# A nanobody against the FUB1 carrier domain

The target was the carrier domain of the reducing polyketide synthase FUB1 from Gibberella moniliformis.

Target sequence: EVYEIVLQQLLEGVSKIIKADVEDMDSRKSLPALGIDSLVAIEIRTWLLKEFQADLSVFDIVSNDPLTGFAKKVMAKS

Starting nanobody, numbered sequentially along its chain: QVQLVESGGGLVQAGGSLRLSCAASGFTISDKVNHWYRQAPGKEREWVAAIIGSDGSIHYADSVKGRFTISRDNAKNTVYLQMNSLKPEDTAVYYCNVFEVASSGKIRNYWGQGTQVTVSA

This is the structural model for those sequences.
Amino acid sequence: EVYEIVLQQLLEGVSKIIKADVEDMDSRKSLPALGIDSLVAIEIRTWLLKEFQADLSVFDIVSNDPLTGFAKKVMAKS
Amino acid sequence: QVQLVESGGGLVQAGGSLRLSCAASGFTISDKVNHWYRQAPGKEREWVAAIIGSDGSIHYADSVKGRFTISRDNAKNTVYLQMNSLKPEDTAVYYCNVFEVASSGKIRNYWGQGTQVTVSA
């Protein structure tokens, strides 16, 4: 899959789950820096498995990776 | 102020062709990711095609490969979708989208209003 397409789709999906506008999400911040908690991380994990067939752990989701790097991890695990 | 305006939609018989246009104003599209999406009644929005700003590469969803062609005219700041061999299942509202992640980390994600394409059997 193409990184830029995956990144956009990832940002759209995460923004819906955390109820934020995509434009308010800084791509250099991590998911924890955007304020997700462990319940939201589980929801994101379920969504990633469904939409990208990407088997990430909750630890991957709550890591300090910037969103740009997280998208690469999603691609690697899909 | 930023604006994307789609045009070129309409009613066409199966096997026919349409050309959609997406004119951008208030920003330059040539260095950004340019997408077409579509949404059929009762379905989730579906990605159709993209031109990648970083290397200019072009990509299509499997369902449209060989029938649709995305292109860009940088001088007119306009993206096109040439749709050939249209099928009833191509019936949808077609949206253009421009996406960018700036070096600052700022995300720009602009959508047009959509243009209706209806393909009759």

All structures and binding changes described here were predicted by computation, and none was measured.

## CDR3 and the target's helical face

Round 1 introduced p.Ile52Val + p.Asn109Arg into the binder, which strengthened predicted binding and made this variant the incumbent. In CDR3, Asn109 had hydrogen-bonded to target Gln8 and Glu12. Arginine instead formed a salt bridge with Glu12 and a backbone hydrogen bond to target Glu23. In CDR2, the smaller Val52 kept target Val2 and Glu4 and added Ile5. A positive charge plausibly suited this acidic patch, although neither replacement was tested alone.

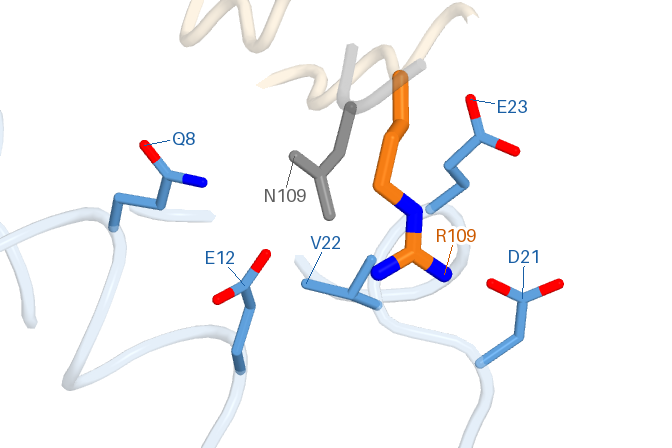
The p.Asn109Arg replacement, with the old side chain gray, the new one orange, and target Gln8, Glu12, Asp21, Val22 and Glu23 blue. These views use one predicted model apiece and draw its polar contacts as dashes; the text follows the consensus of the predictions, so the two can differ.

Round 2 tested p.His35Ala + p.Val101Asn, and the predicted outcome was a large loss of affinity. Alanine removed the hydrogen bond and packing between CDR1 His35 and target Gln8. In CDR3, Asn101 retained valine's contact with target Leu7 and added a hydrogen bond to Ser27, but binder Phe99 lost its packing against target Glu12 and Val22. The cost could not be assigned to either replacement, and the incumbent stood.

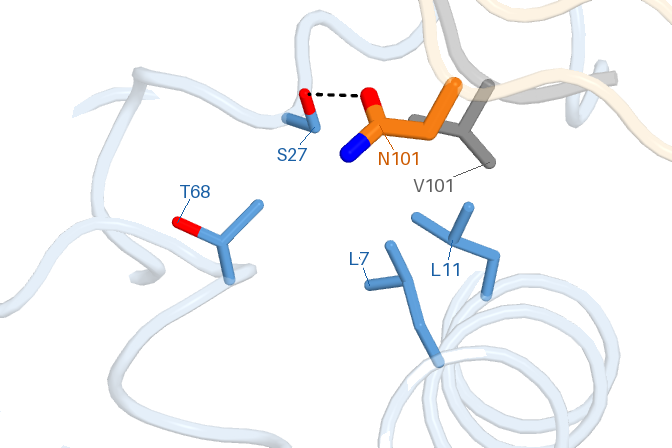
The p.Val101Asn replacement beside target Leu7, Leu11, Ser27 and Thr68.

With p.Val101Met + p.Arg108Asp in round 3, modelled binding got much worse. In the incumbent's CDR3, Val101 lay against target Leu7 and Arg108 grazed target Glu23. The variant could not be placed reliably, so crowding by methionine and repulsion between aspartate and Glu23 remained conjectures.

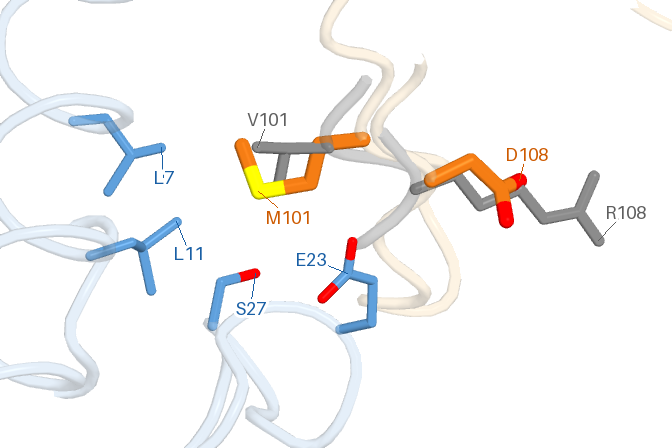
The p.Val101Met + p.Arg108Asp pair with target Leu7, Leu11, Glu23 and Ser27.

## The rim of CDR2 and CDR3

In round 4, the p.Ser57Trp variant was set against the incumbent, and its predicted binding was far inferior. Ser57 of CDR2 had only brushed target Val2, yet tryptophan left no dependable binding pose. This edge position may have lacked room for a large ring.

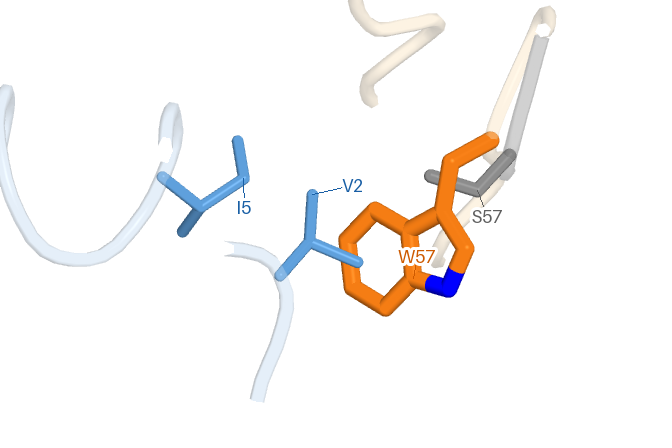
The p.Ser57Trp variant laid onto the incumbent's pose, near target Val2 and Ile5.

Round 5 brought p.Ser57Pro + p.Ala102Ser, which greatly weakened computed binding. Binder Ser57 and Ala102 had made only glancing contact with target Val2 and Ser27, respectively, and no trustworthy complex emerged for the variant. Proline might have distorted the CDR2 backbone, but its effect was inseparable from the CDR3 change.

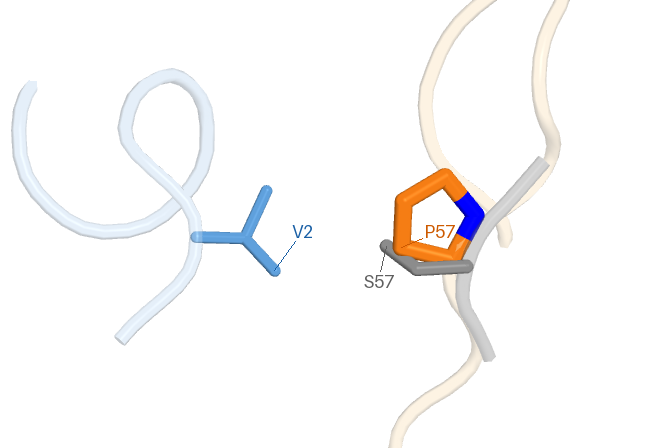
The p.Ser57Pro replacement superimposed on the incumbent's pose, beside target Val2.

For p.Ser103Asp in round 6, the prediction was essentially no change in affinity. Serine and aspartate alike scarcely reached target Arg28 from CDR3, and the added negative charge formed no salt bridge. The incumbent kept its serine.

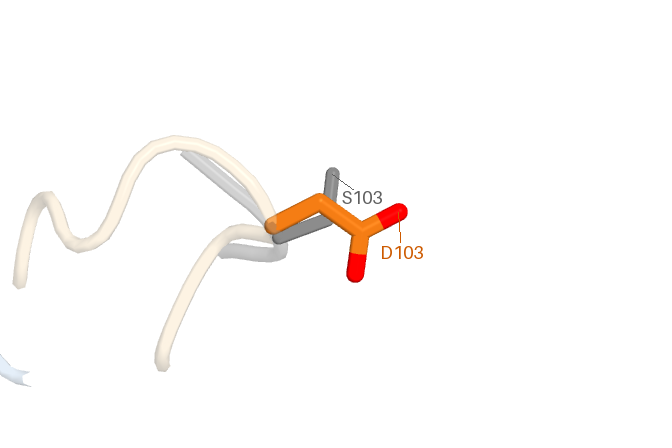
The p.Ser103Asp replacement, with no target residue close enough to be drawn.

When it came to p.Ser57Asn + p.Val101Asn + p.Arg109Val in round 7, predicted binding got better, and all three replacements were carried forward. Binder Asn57 made no lasting contact, while Asn101 exchanged packing against target Leu7 for a hydrogen bond to target Ser27. Binder Val109 gave up the salt bridge with target Glu12 but preserved the backbone bond to Glu23. The salt bridge was therefore dispensable in this combination. The new hydrogen bond may have helped, but it had not been sufficient in round 2.

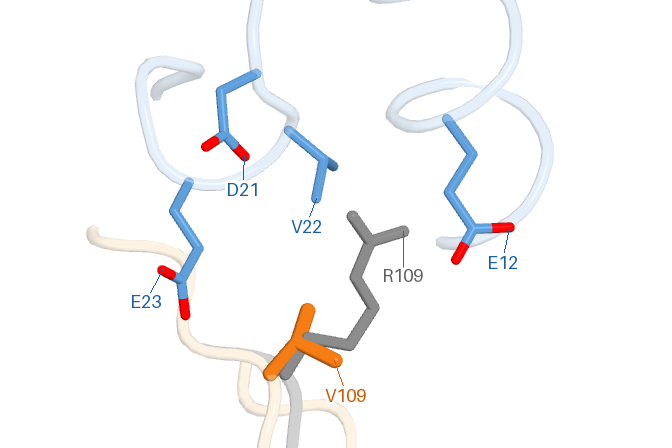
The p.Arg109Val replacement beside target Glu12, Asp21, Val22 and Glu23.

## CDR1 and the target's N-terminal helix

Round 8 compared p.His35Ala with the new incumbent, and its modelled binding proved superior, so it became the incumbent in turn. Histidine's hydrogen bond and packing with target Gln8 gave way to faint contact with target Ile5. Binder Val33 gained packing against target Glu4, and framework Trp47 against target Val2, although some packing elsewhere was lost.

The smaller side chain may have let the surfaces settle differently. The same replacement had accompanied Asn101 in the large predicted loss of round 2, when the binder still carried Ser57 and Arg109, so its value apparently depended on the surrounding sequence.

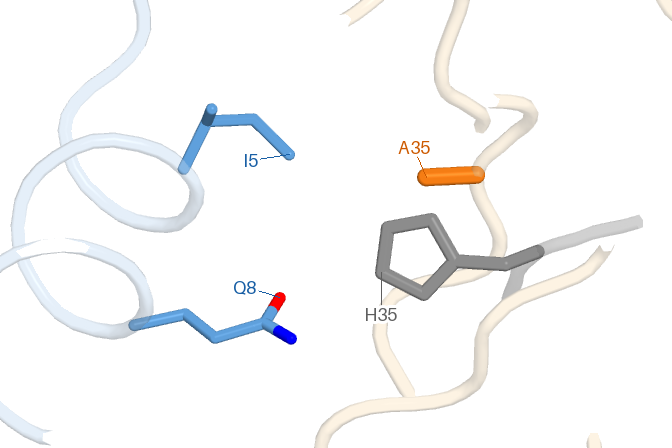
The p.His35Ala replacement opposite target Ile5 and Gln8.

In round 9, p.Val33Ile + p.Val52Ile + p.Ser103Pro weakened predicted binding. The isoleucines in CDR1 and CDR2 rested against target Glu4 just as the valines had, and binder Pro103 remained at the fringe of target Arg28. These unchanged contacts did not explain the loss.

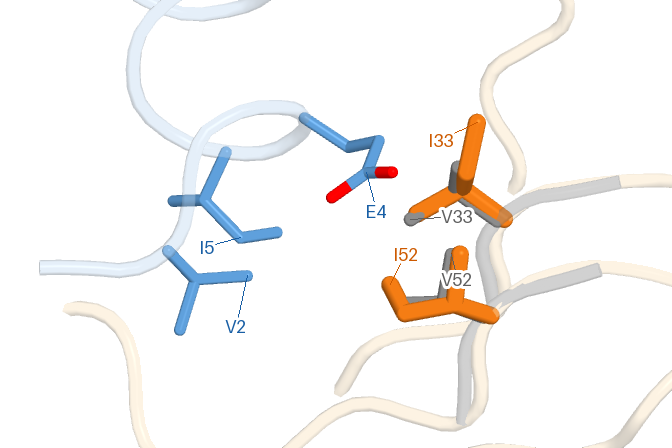
The p.Val33Ile + p.Val52Ile pair with target Val2, Glu4 and Ile5.

Round 10 tested p.Ala35Gly + p.Ser103Asn, and the computed outcome was a loss of affinity. Glycine forfeited alanine's light contact with target Ile5, while binder Asn103, like serine, hardly met target Arg28. Framework Tyr37 gained a hydrogen bond to target Gln8, evidently without compensating. Greater backbone flexibility at the glycine was one possible cause.

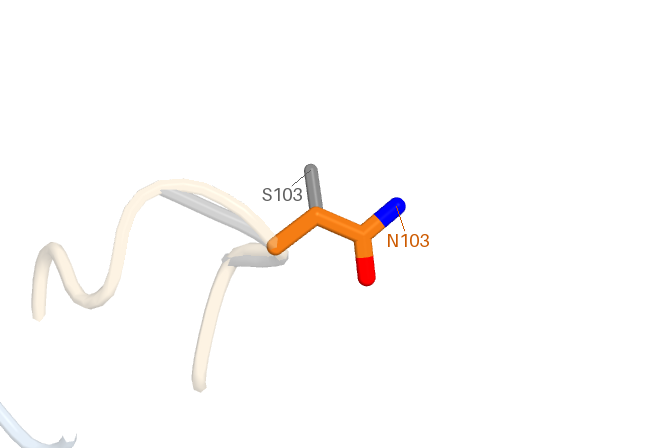
The p.Ser103Asn replacement, with no target residue near enough to appear.

## CDR3 along the target's loop

With p.Gly105Pro + p.Ile107Leu in round 11, expected binding got far worse. Binder Gly105 had shared a backbone-to-backbone hydrogen bond with target Ser27, and Ile107 had nestled against target Leu11 and Val22. The variant had no reliable pose. Proline lacks an amide hydrogen and restricts the backbone, so it may have disrupted that pairing, though leucine's different branching could also have mattered.

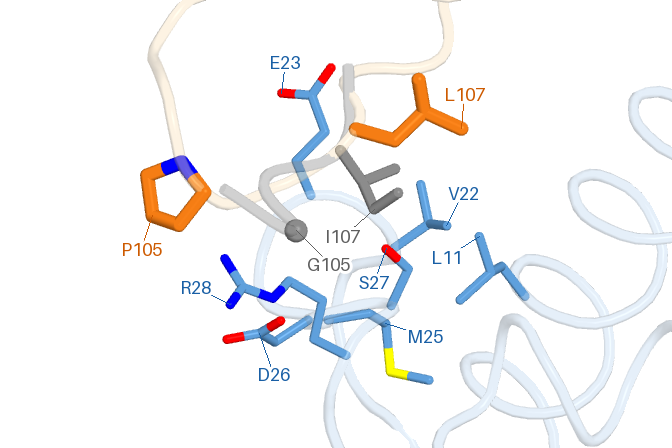
The p.Gly105Pro + p.Ile107Leu variant laid onto the incumbent's pose, with target residues including Leu11, Val22, Met25 and Ser27.

In round 12, p.Val33Gln + p.Asn101Asp + p.Gly105Phe was weighed against the incumbent, and its predicted binding was markedly inferior. Binder Gln33 added packing with target Ile5 and a hydrogen bond to Gln8, and binder Lys106 gained a salt bridge with target Asp24. However, Phe105 lost glycine's backbone bond to target Ser27. Binder Asp101 kept its own bond to Ser27, but both it and Phe99 lost their packing against target Leu7. The new polar contacts seemingly counted for less than the lost pairing and packing.

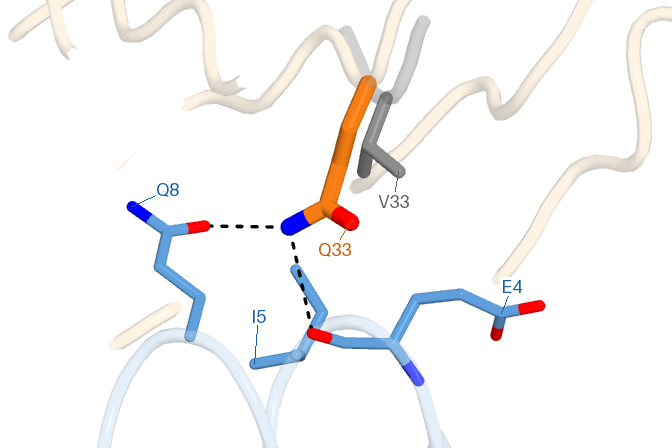
The p.Val33Gln replacement beside target Glu4, Ile5 and Gln8.

Round 13 introduced p.Ser54Ile + p.Asn101Val, which weakened modelled binding. Position 54 of CDR2 had no persistent target contact with either side chain. In the incumbent, Asn101 both leaned on target Leu7 and hydrogen-bonded to Ser27, whereas valine merely skimmed them. Binder Ile107 and Val109 also lost their packing with target Val22. This suggested that asparagine suited the boundary between nonpolar and polar surface, although its contribution was not isolated.

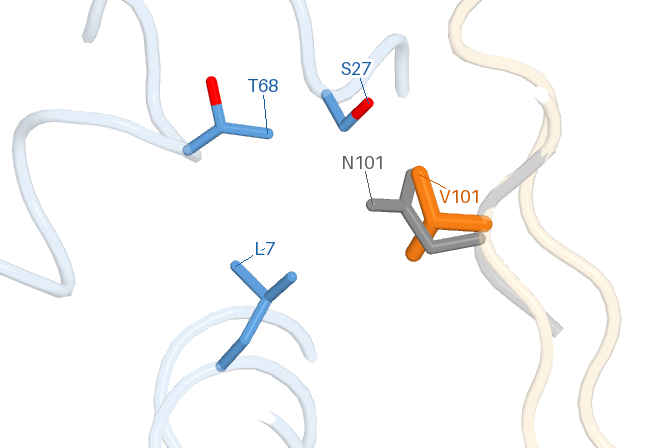
The p.Asn101Val replacement near target Leu7, Ser27 and Thr68.

## The target's leucine patch

For p.Phe99Ile in round 14, the predicted outcome was a large loss of affinity. Phe99 of CDR3 had spanned target Leu7, Gln8 and Leu11, and with isoleucine no convincing complex was obtained. This single replacement implied that hydrophobicity alone was insufficient, and that the ring's broad, flat shape mattered.

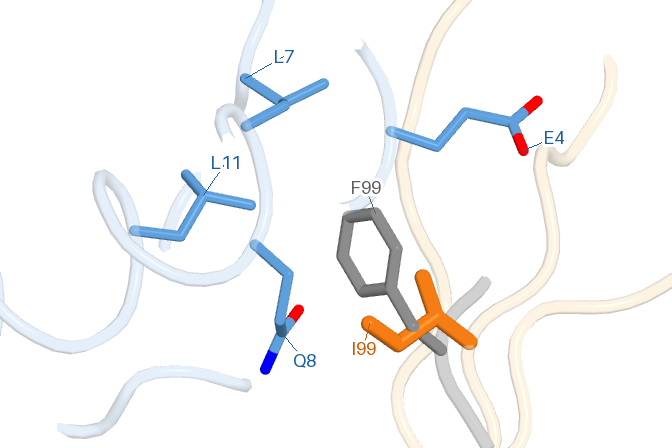
The p.Phe99Ile replacement facing target Glu4, Leu7, Gln8 and Leu11.

With p.Val33Thr + p.Phe99Tyr + p.Ser104Asn in round 15, computed binding got much worse. Binder Tyr99 retained target Gln8 and Leu11 but lost Leu7, and Thr33 only grazed target Glu4, where valine had packed. Binder Asn104 preserved serine's backbone hydrogen bond to target Arg28. The hydroxyl groups added at two packing positions may have fitted poorly, though neither could be blamed alone.

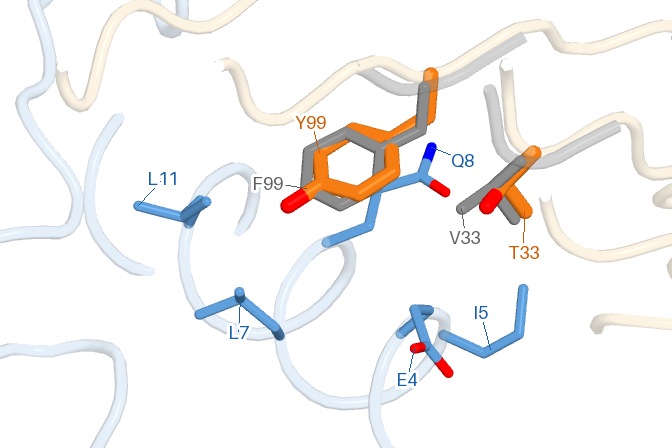
The p.Val33Thr + p.Phe99Tyr replacements with target Glu4, Ile5, Leu7, Gln8 and Leu11.

Round 16 set p.Phe99Thr + p.Asn101Val against the incumbent, and predicted binding was far inferior. The pair removed both the ring covering the target's leucines and the amide bonded to target Ser27. The variant's position was too uncertain to assign contacts, but the result agreed with rounds 13 and 14.

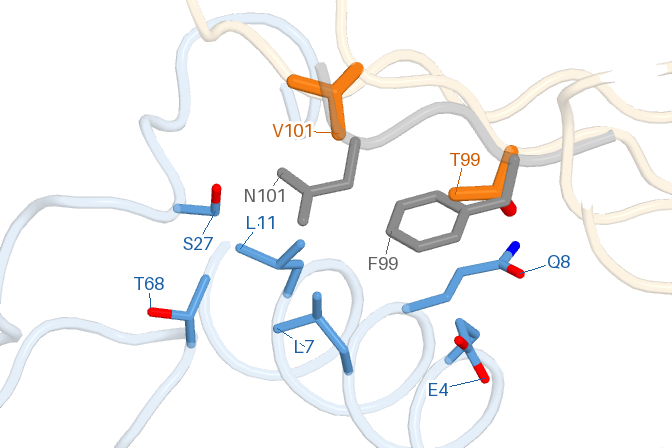
The p.Phe99Thr + p.Asn101Val variant overlaid on the incumbent's pose, with target residues including Leu7, Gln8, Leu11 and Ser27.

## The whole interface

The best design was the incumbent from round 8, which differed from the start by p.His35Ala + p.Ile52Val + p.Ser57Asn + p.Val101Asn + p.Asn109Val. Its predicted binding was far better than that of the starting nanobody, and its interface was modelled with confidence.

Final sequence: QVQLVESGGGLVQAGGSLRLSCAASGFTISDKVNAWYRQAPGKEREWVAAIVGSDGNIHYADSVKGRFTISRDNAKNTVYLQMNSLKPEDTAVYYCNVFENASSGKIRVYWGQGTQVTVSA

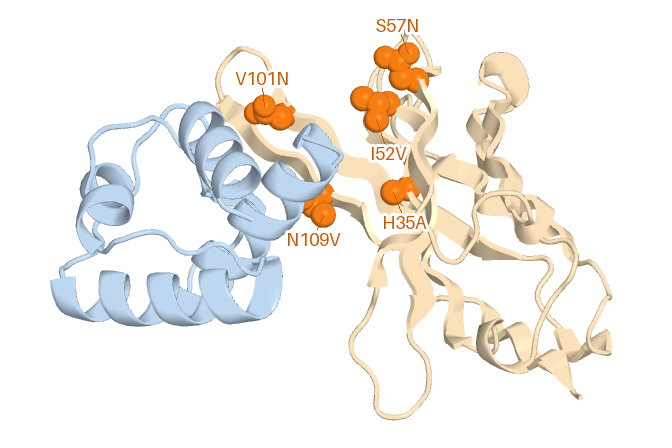
The whole final complex, with the target pale blue, the binder pale orange, and side chains that differ from the start as orange spheres.

The predictions favored an interface carried largely by CDR3, with binder Phe99 over target Leu7, Gln8 and Leu11, and aliphatic Ile107 and Val109 against target Val22. Hydrogen bonds surrounded this nonpolar center: binder Asn97 met target Gln8, binder Asn101 and Gly105 met target Ser27, and backbone bonds joined binder Ser104 and Val109 to target Arg28 and Glu23. Near the target's N terminus, the preferred design combined compact Val33, Ala35 and Val52 with framework Trp47.

The predictions argued most directly against isoleucine at binder position 99 and tryptophan at 57. They also disfavored every combination that replaced Phe99 or Gly105 or introduced proline. An added charge or hydrogen bond was no guarantee of improvement, and the pairing of Ala35 with Asn101 was favored only once the binder also carried Asn57 and Val109.